# Fitting a nanobody to a pyridoxamine 5'-phosphate oxidase family protein

How does a binder cover hydrophobic side chains without stranding the charged groups between them? This site on a Microbacteriaceae pyridoxamine 5'-phosphate oxidase family protein poses that problem, mixing leucines and a tryptophan with carboxylates and arginines.

Target sequence: MNDQTPVSMLGEDACWERLSRVSIGRLAMSVGGRPDIFPISYVVDGLTIIIRTNPGDKLVELTINDQVALEIDHYDDAEAWSVVVKGTAAQLQRGVDIELAERLALTTLIPISTEVFVRITPEQVYGRTFDLTAERPEPV

Starting nanobody: EVQLVESGGGLVQPGRSLTLSCAASGFSLRYRHLGWYRQAPGKQRELVAAIYNTITDYADSVKGRFTISRDNAKNSIYLQMNSLRPEDTALYYCAAGRSYSDFDYWGQGTQVTVSS

This is the structural model for those sequences.
């Protein structure tokens, strides 16, 4: 018996709508083939992602391997969805970019001090959604 | 096909007003940074006004006189230019970008000339 729920692919605008609605995701990175994943706060800047991190090992790892993935998801009684952004990470260094990141960060983050901003420039964005209100087949 | 098309330019006397419009086709302006730039003869293109969500930014030379706005339903942005001065004479471009410093779609421009 097939008990799959209806699944739809999210279009680009729908992915960015969900990315804009959420402020915490999971960042995946890798150095030397060894994966790492951790929760991270982010904010959307246009069609890019800005994250905050402290100077330290994670920032050094991003300079060694800038290939990252950011994942967000949601689950409630009516729906489940996920969005994945794959792209490259680079530290913001221009003053105007940092100033904009600080203005955006005021909406979603704890007070900023001594942190640096990293921009993820997407190369792929894709998402899926499931309608959990659809009637499920009964078990045999 | 992706396009940004400006309109509303023209010749005006100092102290008068103009409204520039820019319509996008082939892509959505939602979620993008939007801006108006201008280029006077012999000068580099400069930012006049930018908007992203509720965040606006203006060149010092136009603060208090120019207002940028957007209408997502019409996929358009606008520049209201009040109290125009001869130094506002330029070719005005609308632009849309992935981020504040990365404007990748540009219109062909509309000429604004302010003279007596």
């Amino acid at each position: 018996m097939n008990d799959q729920t209806p699944v739809s692919m999210l279009g680009e605008d729908a992915c960015w709508e969900r990315l804009s609605r959420v402020s915490i995701g999971r960042l995946a990175m890798s150095v030397g083939g060894r994966p790492d994943i951790f929760p991270i706060s982010y904010v959307v800047d246009g069609l890019t992602i800005i994250i905050r991190t402290n100077p330290g090992d994670k920032l050094v790892e991003l300079t060694i391997n800038d290939q990252v993935a950011l994942e967000i998801d949601h689950y409630d009684d009516a729906e489940a969805w996920s969005v994945v952004v794959k792209g490259t990470a680079a530290q913001l260094q221009r003053g105007v970019d940092i100033e904009l990141a600080e203005r955006l960060a005021l909406t979603t983050l704890i007070p900023i001090s001594t942190e640096v901003f990293v921009r993820i420039t997407p190369e792929q964005v894709y998402g899926r959604t499931f309608d959990l209100t659809a009637e499920r087949p009964e078990p045999v | 096909e992706v396009q940004l098309v400006e309109s509303g330019g023209g010749l005006v006397q100092p102290g008068r007003s103009l409204t520039l419009s820019c319509a996008a086709s082939g892509f959505s302006l939602r979620y993008r940074h939007l801006g108006w730039y201008r280029q006077a003869p012999g000068k580099q293109r400069e930012l006049v006004a930018a908007i992203y969500n509720t965040i606006t930014d203006y060149a010092d030379s136009v603060k208090g006189r120019f207002t940028i706005s957007r209408d997502n339903a019409k996929n358009s942005i606008y520049l209201q230019m009040n109290s125009l001065r001869p130094e506002d004479t330029a070719l005005y471009y609308c632009a849309a970008g992935r981020s504040y410093s990365d404007f990748d779609y540009w219109g062909q421009g509309t000429q604004v000339t302010v003279s007596s």

Every structure here is computed, and every outcome is inferred from those models rather than measured. Numbering runs sequentially along each chain and follows no antibody scheme. Each design mutates the nanobody and is compared with the parent sequence, the best so far, which only a higher-ranking design replaces.

## CDR3 and its neighbouring loops

What happens with T to D at position 54 and Y to F at position 100? Predicted affinity increases, and both mutations enter the parent sequence. Position 54, in CDR2, has no lasting target contact either way. In CDR3, Y100 rests against target V96 and L100, whereas F100 nestles among target D45, I50, D97, L100, A101 and L104, its backbone hydrogen-bonding to D45. Losing the hydroxyl probably makes the ring easier to bury, although neither mutation is tested alone.

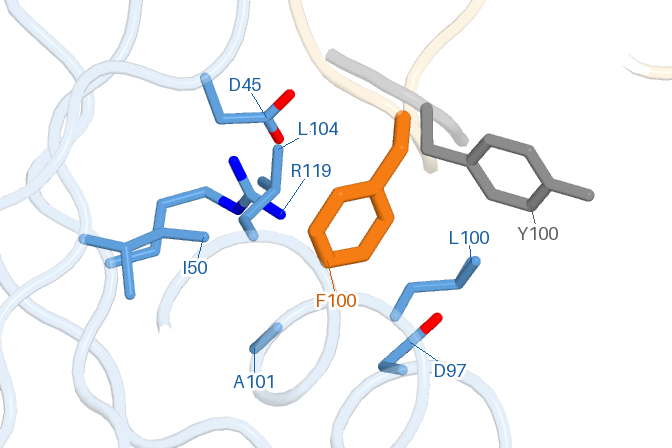
Y to F at position 100, with the old side chain gray, the new one orange, and target residues including D45, I50 and L100 blue. Dashes in these pictures mark polar contacts in a single prediction; a bond that most other predictions lack is treated as absent in the text.

How about R to K at position 98 with S to L at position 101? This design ranks lower. K98 keeps the backbone hydrogen bond to target L47, but L101 loses serine's faint contacts with target D97 and R119. Binder F100 lets go of target D45 and I50, which may outweigh gains such as a salt bridge between binder D57 and target R103.

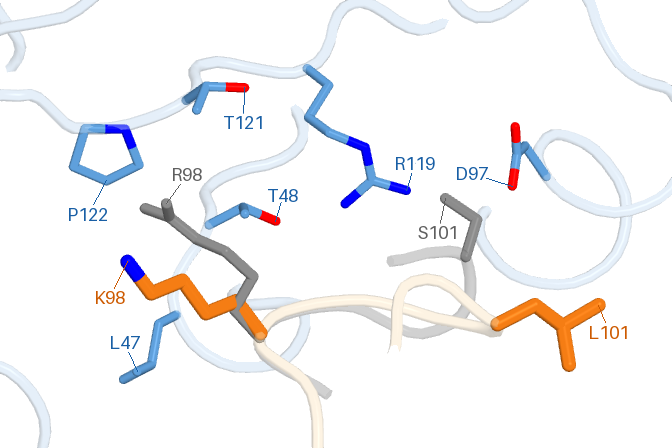
R to K at position 98 and S to L at position 101, with target L47, D97 and R119.

## The CDR1 face and the CDR3 flanks

Where do Y to S at position 31 and I to V at position 55 lead? The modelled interface improves, and both carry forward. Y31 lies against target D13 and W16, while S31 only grazes target W16, G46 and L47. However, binder S28 now hydrogen-bonds to target D13, and binder R30 leans on it, suggesting that the smaller residue lets CDR1 resettle. Neither residue at 55 holds a steady contact.

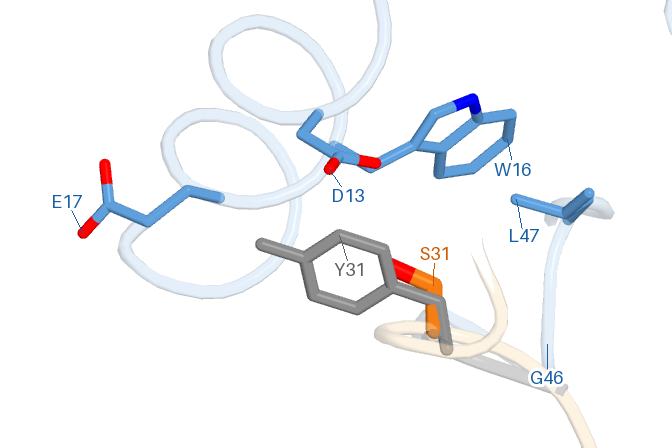
Y to S at position 31, with target D13, W16 and L47.

What follows from S to Y at position 99 and S to D at position 101? Computed binding goes down sharply. Where the serines hardly reach the target, Y99 meets target T48 and R119, and D101 forms a salt bridge with target R94. Yet binder F100 loses its packing against target D45, I50 and D97, so the flanks seem to gain at the ring's expense.

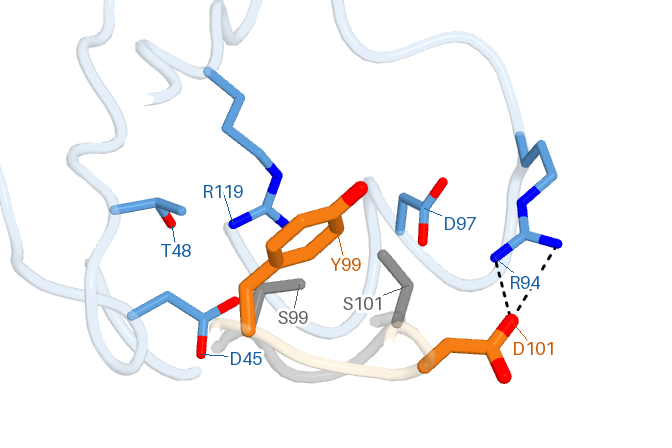
S to Y at position 99 and S to D at position 101, with target T48, R94 and R119.

And S to L at position 28 with S to Y at position 31? The design ranks far lower. Y31 regains target D13 and W16, but L28 cannot supply serine's hydrogen bond to D13, and binder R30 also leaves that aspartate. The restored ring apparently does not compensate.

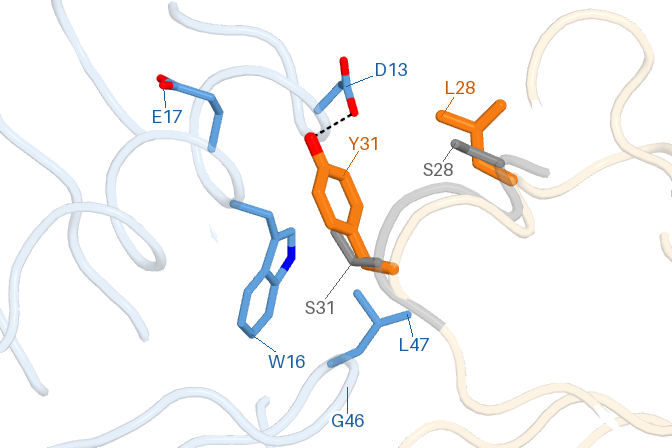
S to L at position 28 and S to Y at position 31, with target D13 and W16.

What about S to F at position 31 and H to Q at position 33? Computed binding goes up, giving a new parent sequence. F31 replaces serine's light touch by covering target D13, W16 and E17. Q33 keeps histidine's hydrogen bond to target D45 and adds packing against D45 and G46.

The neighbours adjust too. Binder S28 and R30 release target D13, binder Y52 moves onto target L100, and binder N53 takes over Y52's hydrogen bond to the target V44 backbone while meeting target L104. A nonpolar ring plausibly suits the tryptophan, and a flexible amide the aspartate, but their contributions cannot be separated.

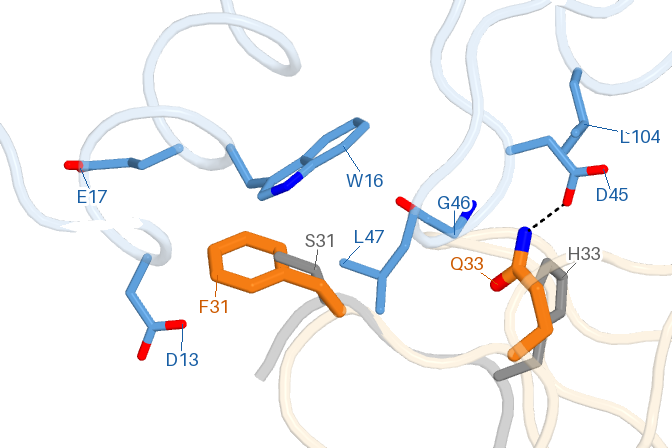
S to F at position 31 and H to Q at position 33, with target W16, E17 and D45.

## The aromatic contacts and the polar centre

How do F to L at position 31 and N to H at position 53 fare? Predicted affinity decreases greatly, and the model finds no reliable placement for the nanobody. Leucine removes the ring beside target W16, and histidine replaces the amide that bonds to target V44. Either could matter, but there are no trustworthy new contacts to consult.

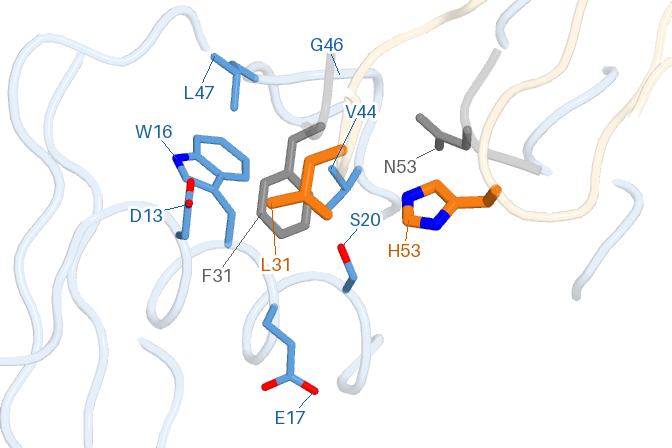
F to L at position 31 and N to H at position 53, with target W16 and V44.

What comes of R to V at position 32 and F to K at position 100? The pair is expected to hurt badly, and the pose becomes uncertain. Binder R32 only brushes target L47, whereas F100 sits among target I50, L100 and L104. The cost of burying a charged lysine there is the likelier explanation.

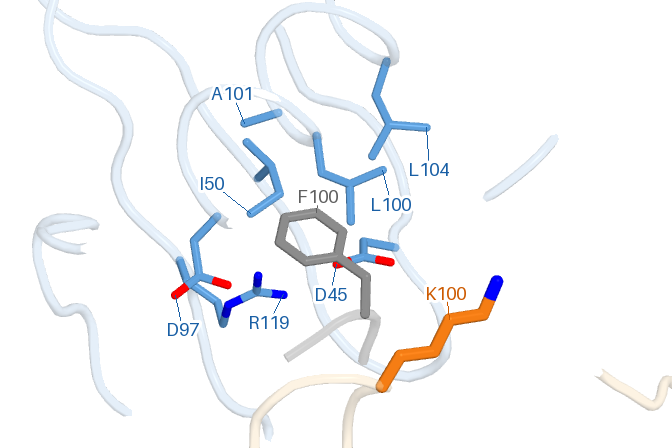
F to K at position 100, with target I50, L100 and L104.

What if we combine F to Y at position 31 with S to R at position 101? The modelled interface deteriorates severely, leaving no dependable pose. A hydroxyl joins the ring that meets target W16, and a long cation replaces a serine near target R119. Crowding or charge repulsion may be responsible.

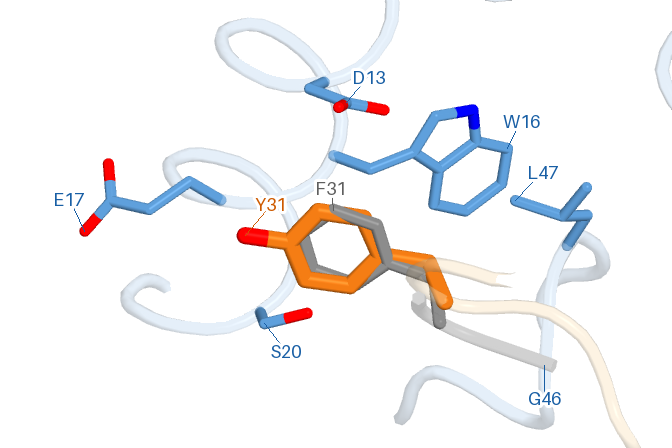
F to Y at position 31, with target D13, W16 and E17.

Where do Q to M at position 33 and S to K at position 101 leave the design? It ranks far lower and cannot be placed with confidence. Methionine cannot donate glutamine's hydrogen bond to target D45, and lysine may sit poorly where serine skims target D97 and R119.

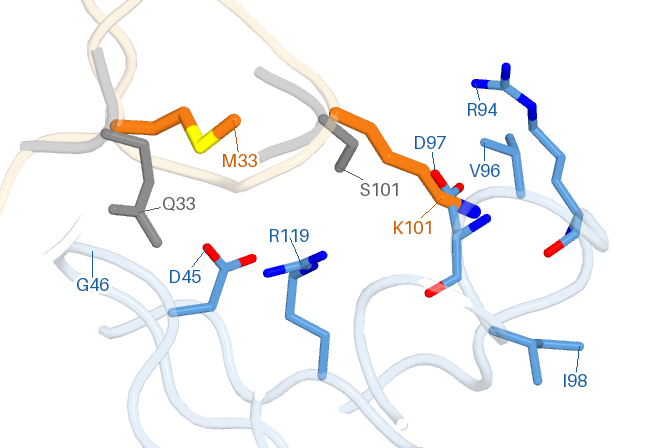
Q to M at position 33 and S to K at position 101, overlaid on the parent's pose, with target D45, D97 and R119.

What do R to V at position 32 and N to H at position 53 do together? Computed binding drops steeply, and the docking is unresolved. In the parent sequence, R32 grazes target L47, while N53 engages target V44 and L104. That makes losing the asparagine more suspect, though neither mutation is isolated.

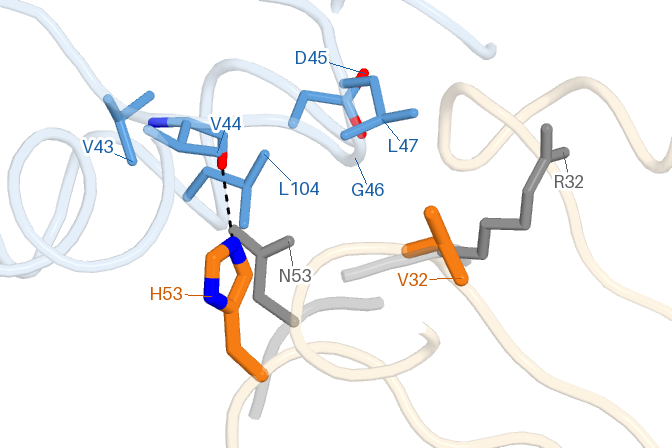
R to V at position 32 and N to H at position 53, with target V44, L47 and L104.

And F to Y at position 31 with Q to R at position 33? Predicted affinity falls a long way, with no credible pose to explain why. Arginine could in principle pair with target D45, but may be too long for glutamine's place. Tyrosine's hydroxyl might also disturb the fit against target W16.

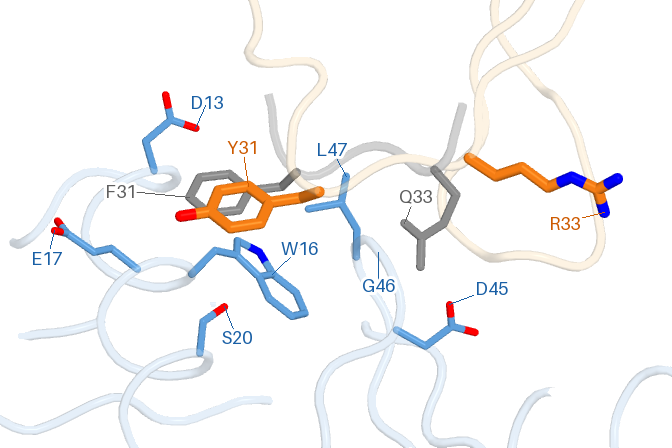
F to Y at position 31 and Q to R at position 33, with target W16 and D45.

What is the effect of Y to N at position 52 and F to Y at position 100? The design ranks much lower, and its position on the target is unclear. Both parent rings touch target L100. One disappears and the other gains a hydroxyl, probably weakening the cover over this hydrophobic patch.

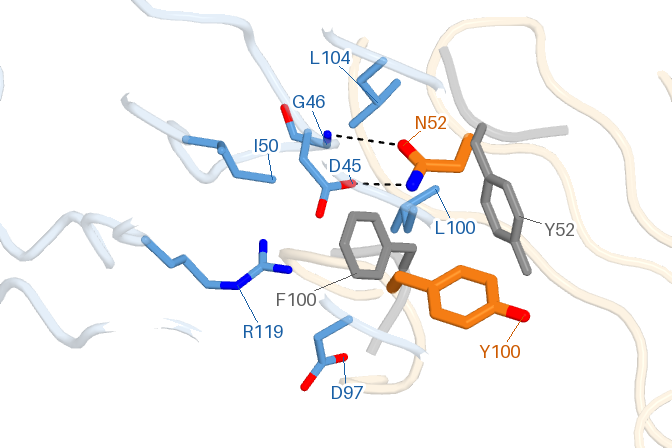
Y to N at position 52 and F to Y at position 100, with target I50, L100 and L104.

## The target's turn and the helix beside it

What should we expect from R to N at position 32 and R to L at position 98? Computed binding goes down heavily, and no convincing pose emerges. In the parent sequence, R32 just reaches target L47, and R98 bonds to it backbone to backbone, as leucine also could. These contacts do not explain the loss.

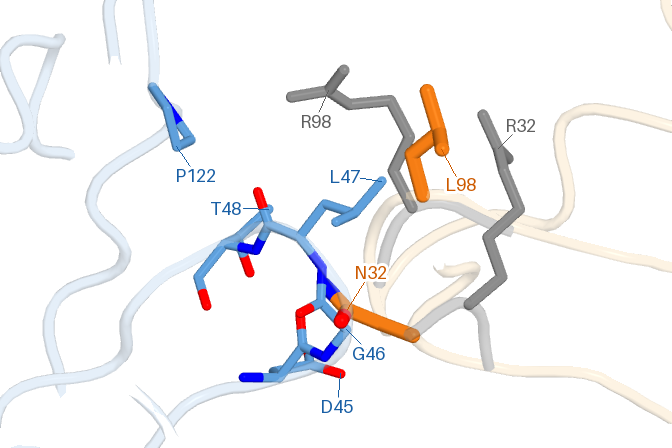
R to N at position 32 and R to L at position 98, overlaid on the parent's pose, with target L47 and P122.

How does the interface respond to Q to K at position 33 and N to I at position 53? It deteriorates greatly in the model. Neither new residue keeps a steady contact, so the amides' hydrogen bonds to target D45 and V44 vanish. Binder Y52 leaves target L100 to bond with target D45 and G46, and binder D57 loses its salt bridge to target R103. An opposite charge alone seems insufficient to engage D45.

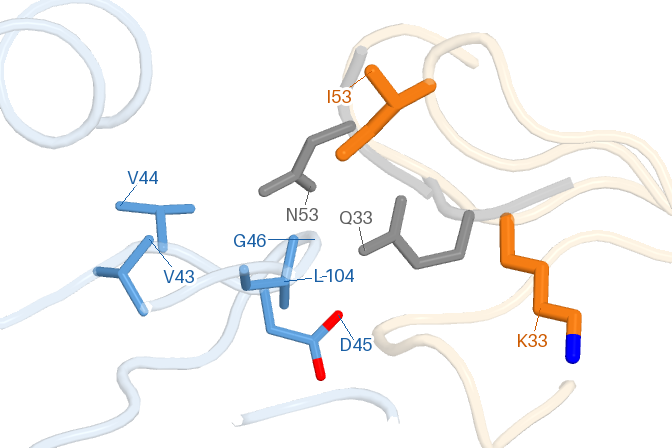
Q to K at position 33 and N to I at position 53, with target V44, D45 and L104.

What about S to T at position 99 and F to A at position 100? Predicted affinity decreases sharply. T99 sits more firmly than serine against target T48 and R119, and binder S101 gains a hydrogen bond to target D97. A100 preserves the backbone bond to target D45, but of the ring's packing partners it keeps only target L100. A methyl group presumably leaves the hollow underfilled.

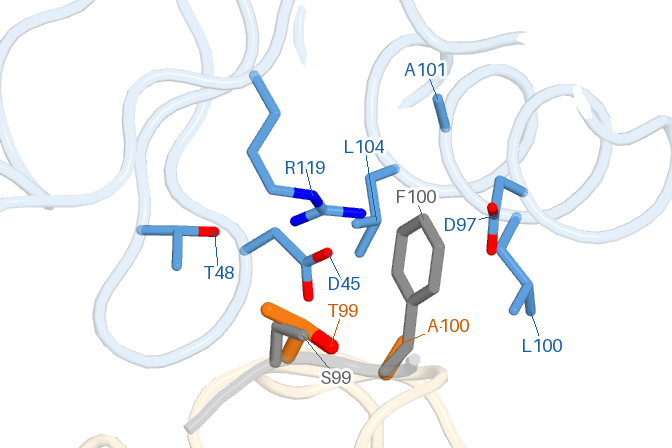
S to T at position 99 and F to A at position 100, with target D45, T48 and L100.

How do Q to N at position 33 and T to N at position 56 play out? They are expected to hurt. Position 56 skims target R103 either way. N33 still hydrogen-bonds to target D45 but loses glutamine's packing against D45 and G46, while binder N53 slips off target L104. Side-chain length may therefore matter alongside the amide itself.

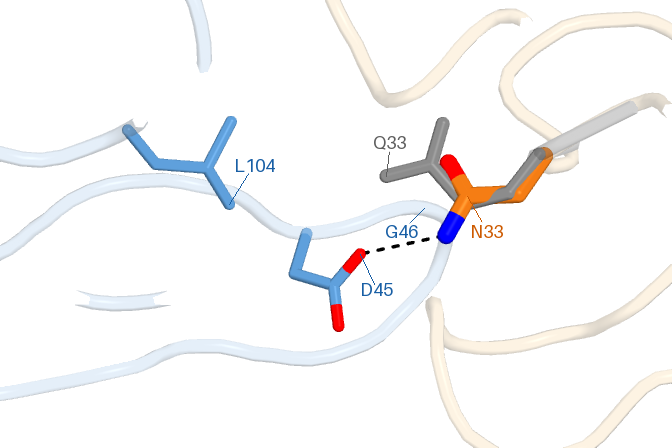
Q to N at position 33, with target D45, G46 and L104.

## The whole interface

The best design carries F31, Q33, D54, V55 and F100. It ranks far higher than the start, and its interface is predicted with confidence.

Final nanobody: EVQLVESGGGLVQPGRSLTLSCAASGFSLRFRQLGWYRQAPGKQRELVAAIYNDVTDYADSVKGRFTISRDNAKNSIYLQMNSLRPEDTALYYCAAGRSFSDFDYWGQGTQVTVSS

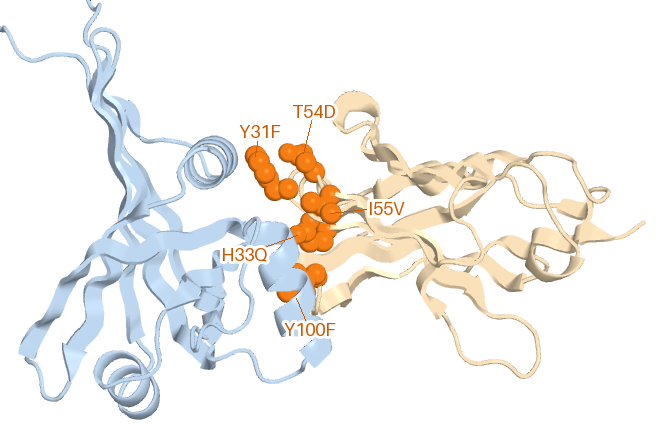
The final complex, with the target pale blue, the binder pale orange and side chains that differ from the start as orange spheres.

What, then, does this target want? The predictions favor phenylalanine at binder position 100, among target I50, L100, A101 and L104, and another at 31, against target D13, W16 and E17. They also favor neutral amides, with binder Q33 bonding to target D45 and binder N53 to the target V44 backbone. In support, binder Y52 and V55 cover target L100 and L104, binder D57 pairs with target R103, and the backbone of binder R98 holds target L47.

The predictions disfavor small, charged or hydroxyl-bearing residues at binder position 100, replacing the amides at 33 and 53, and enlarging the serines at 99 and 101. Because the mutations come in pairs, each preference remains an inference. The recurring pattern is that designs which loosen F100 rank lower, even when they gain contacts elsewhere.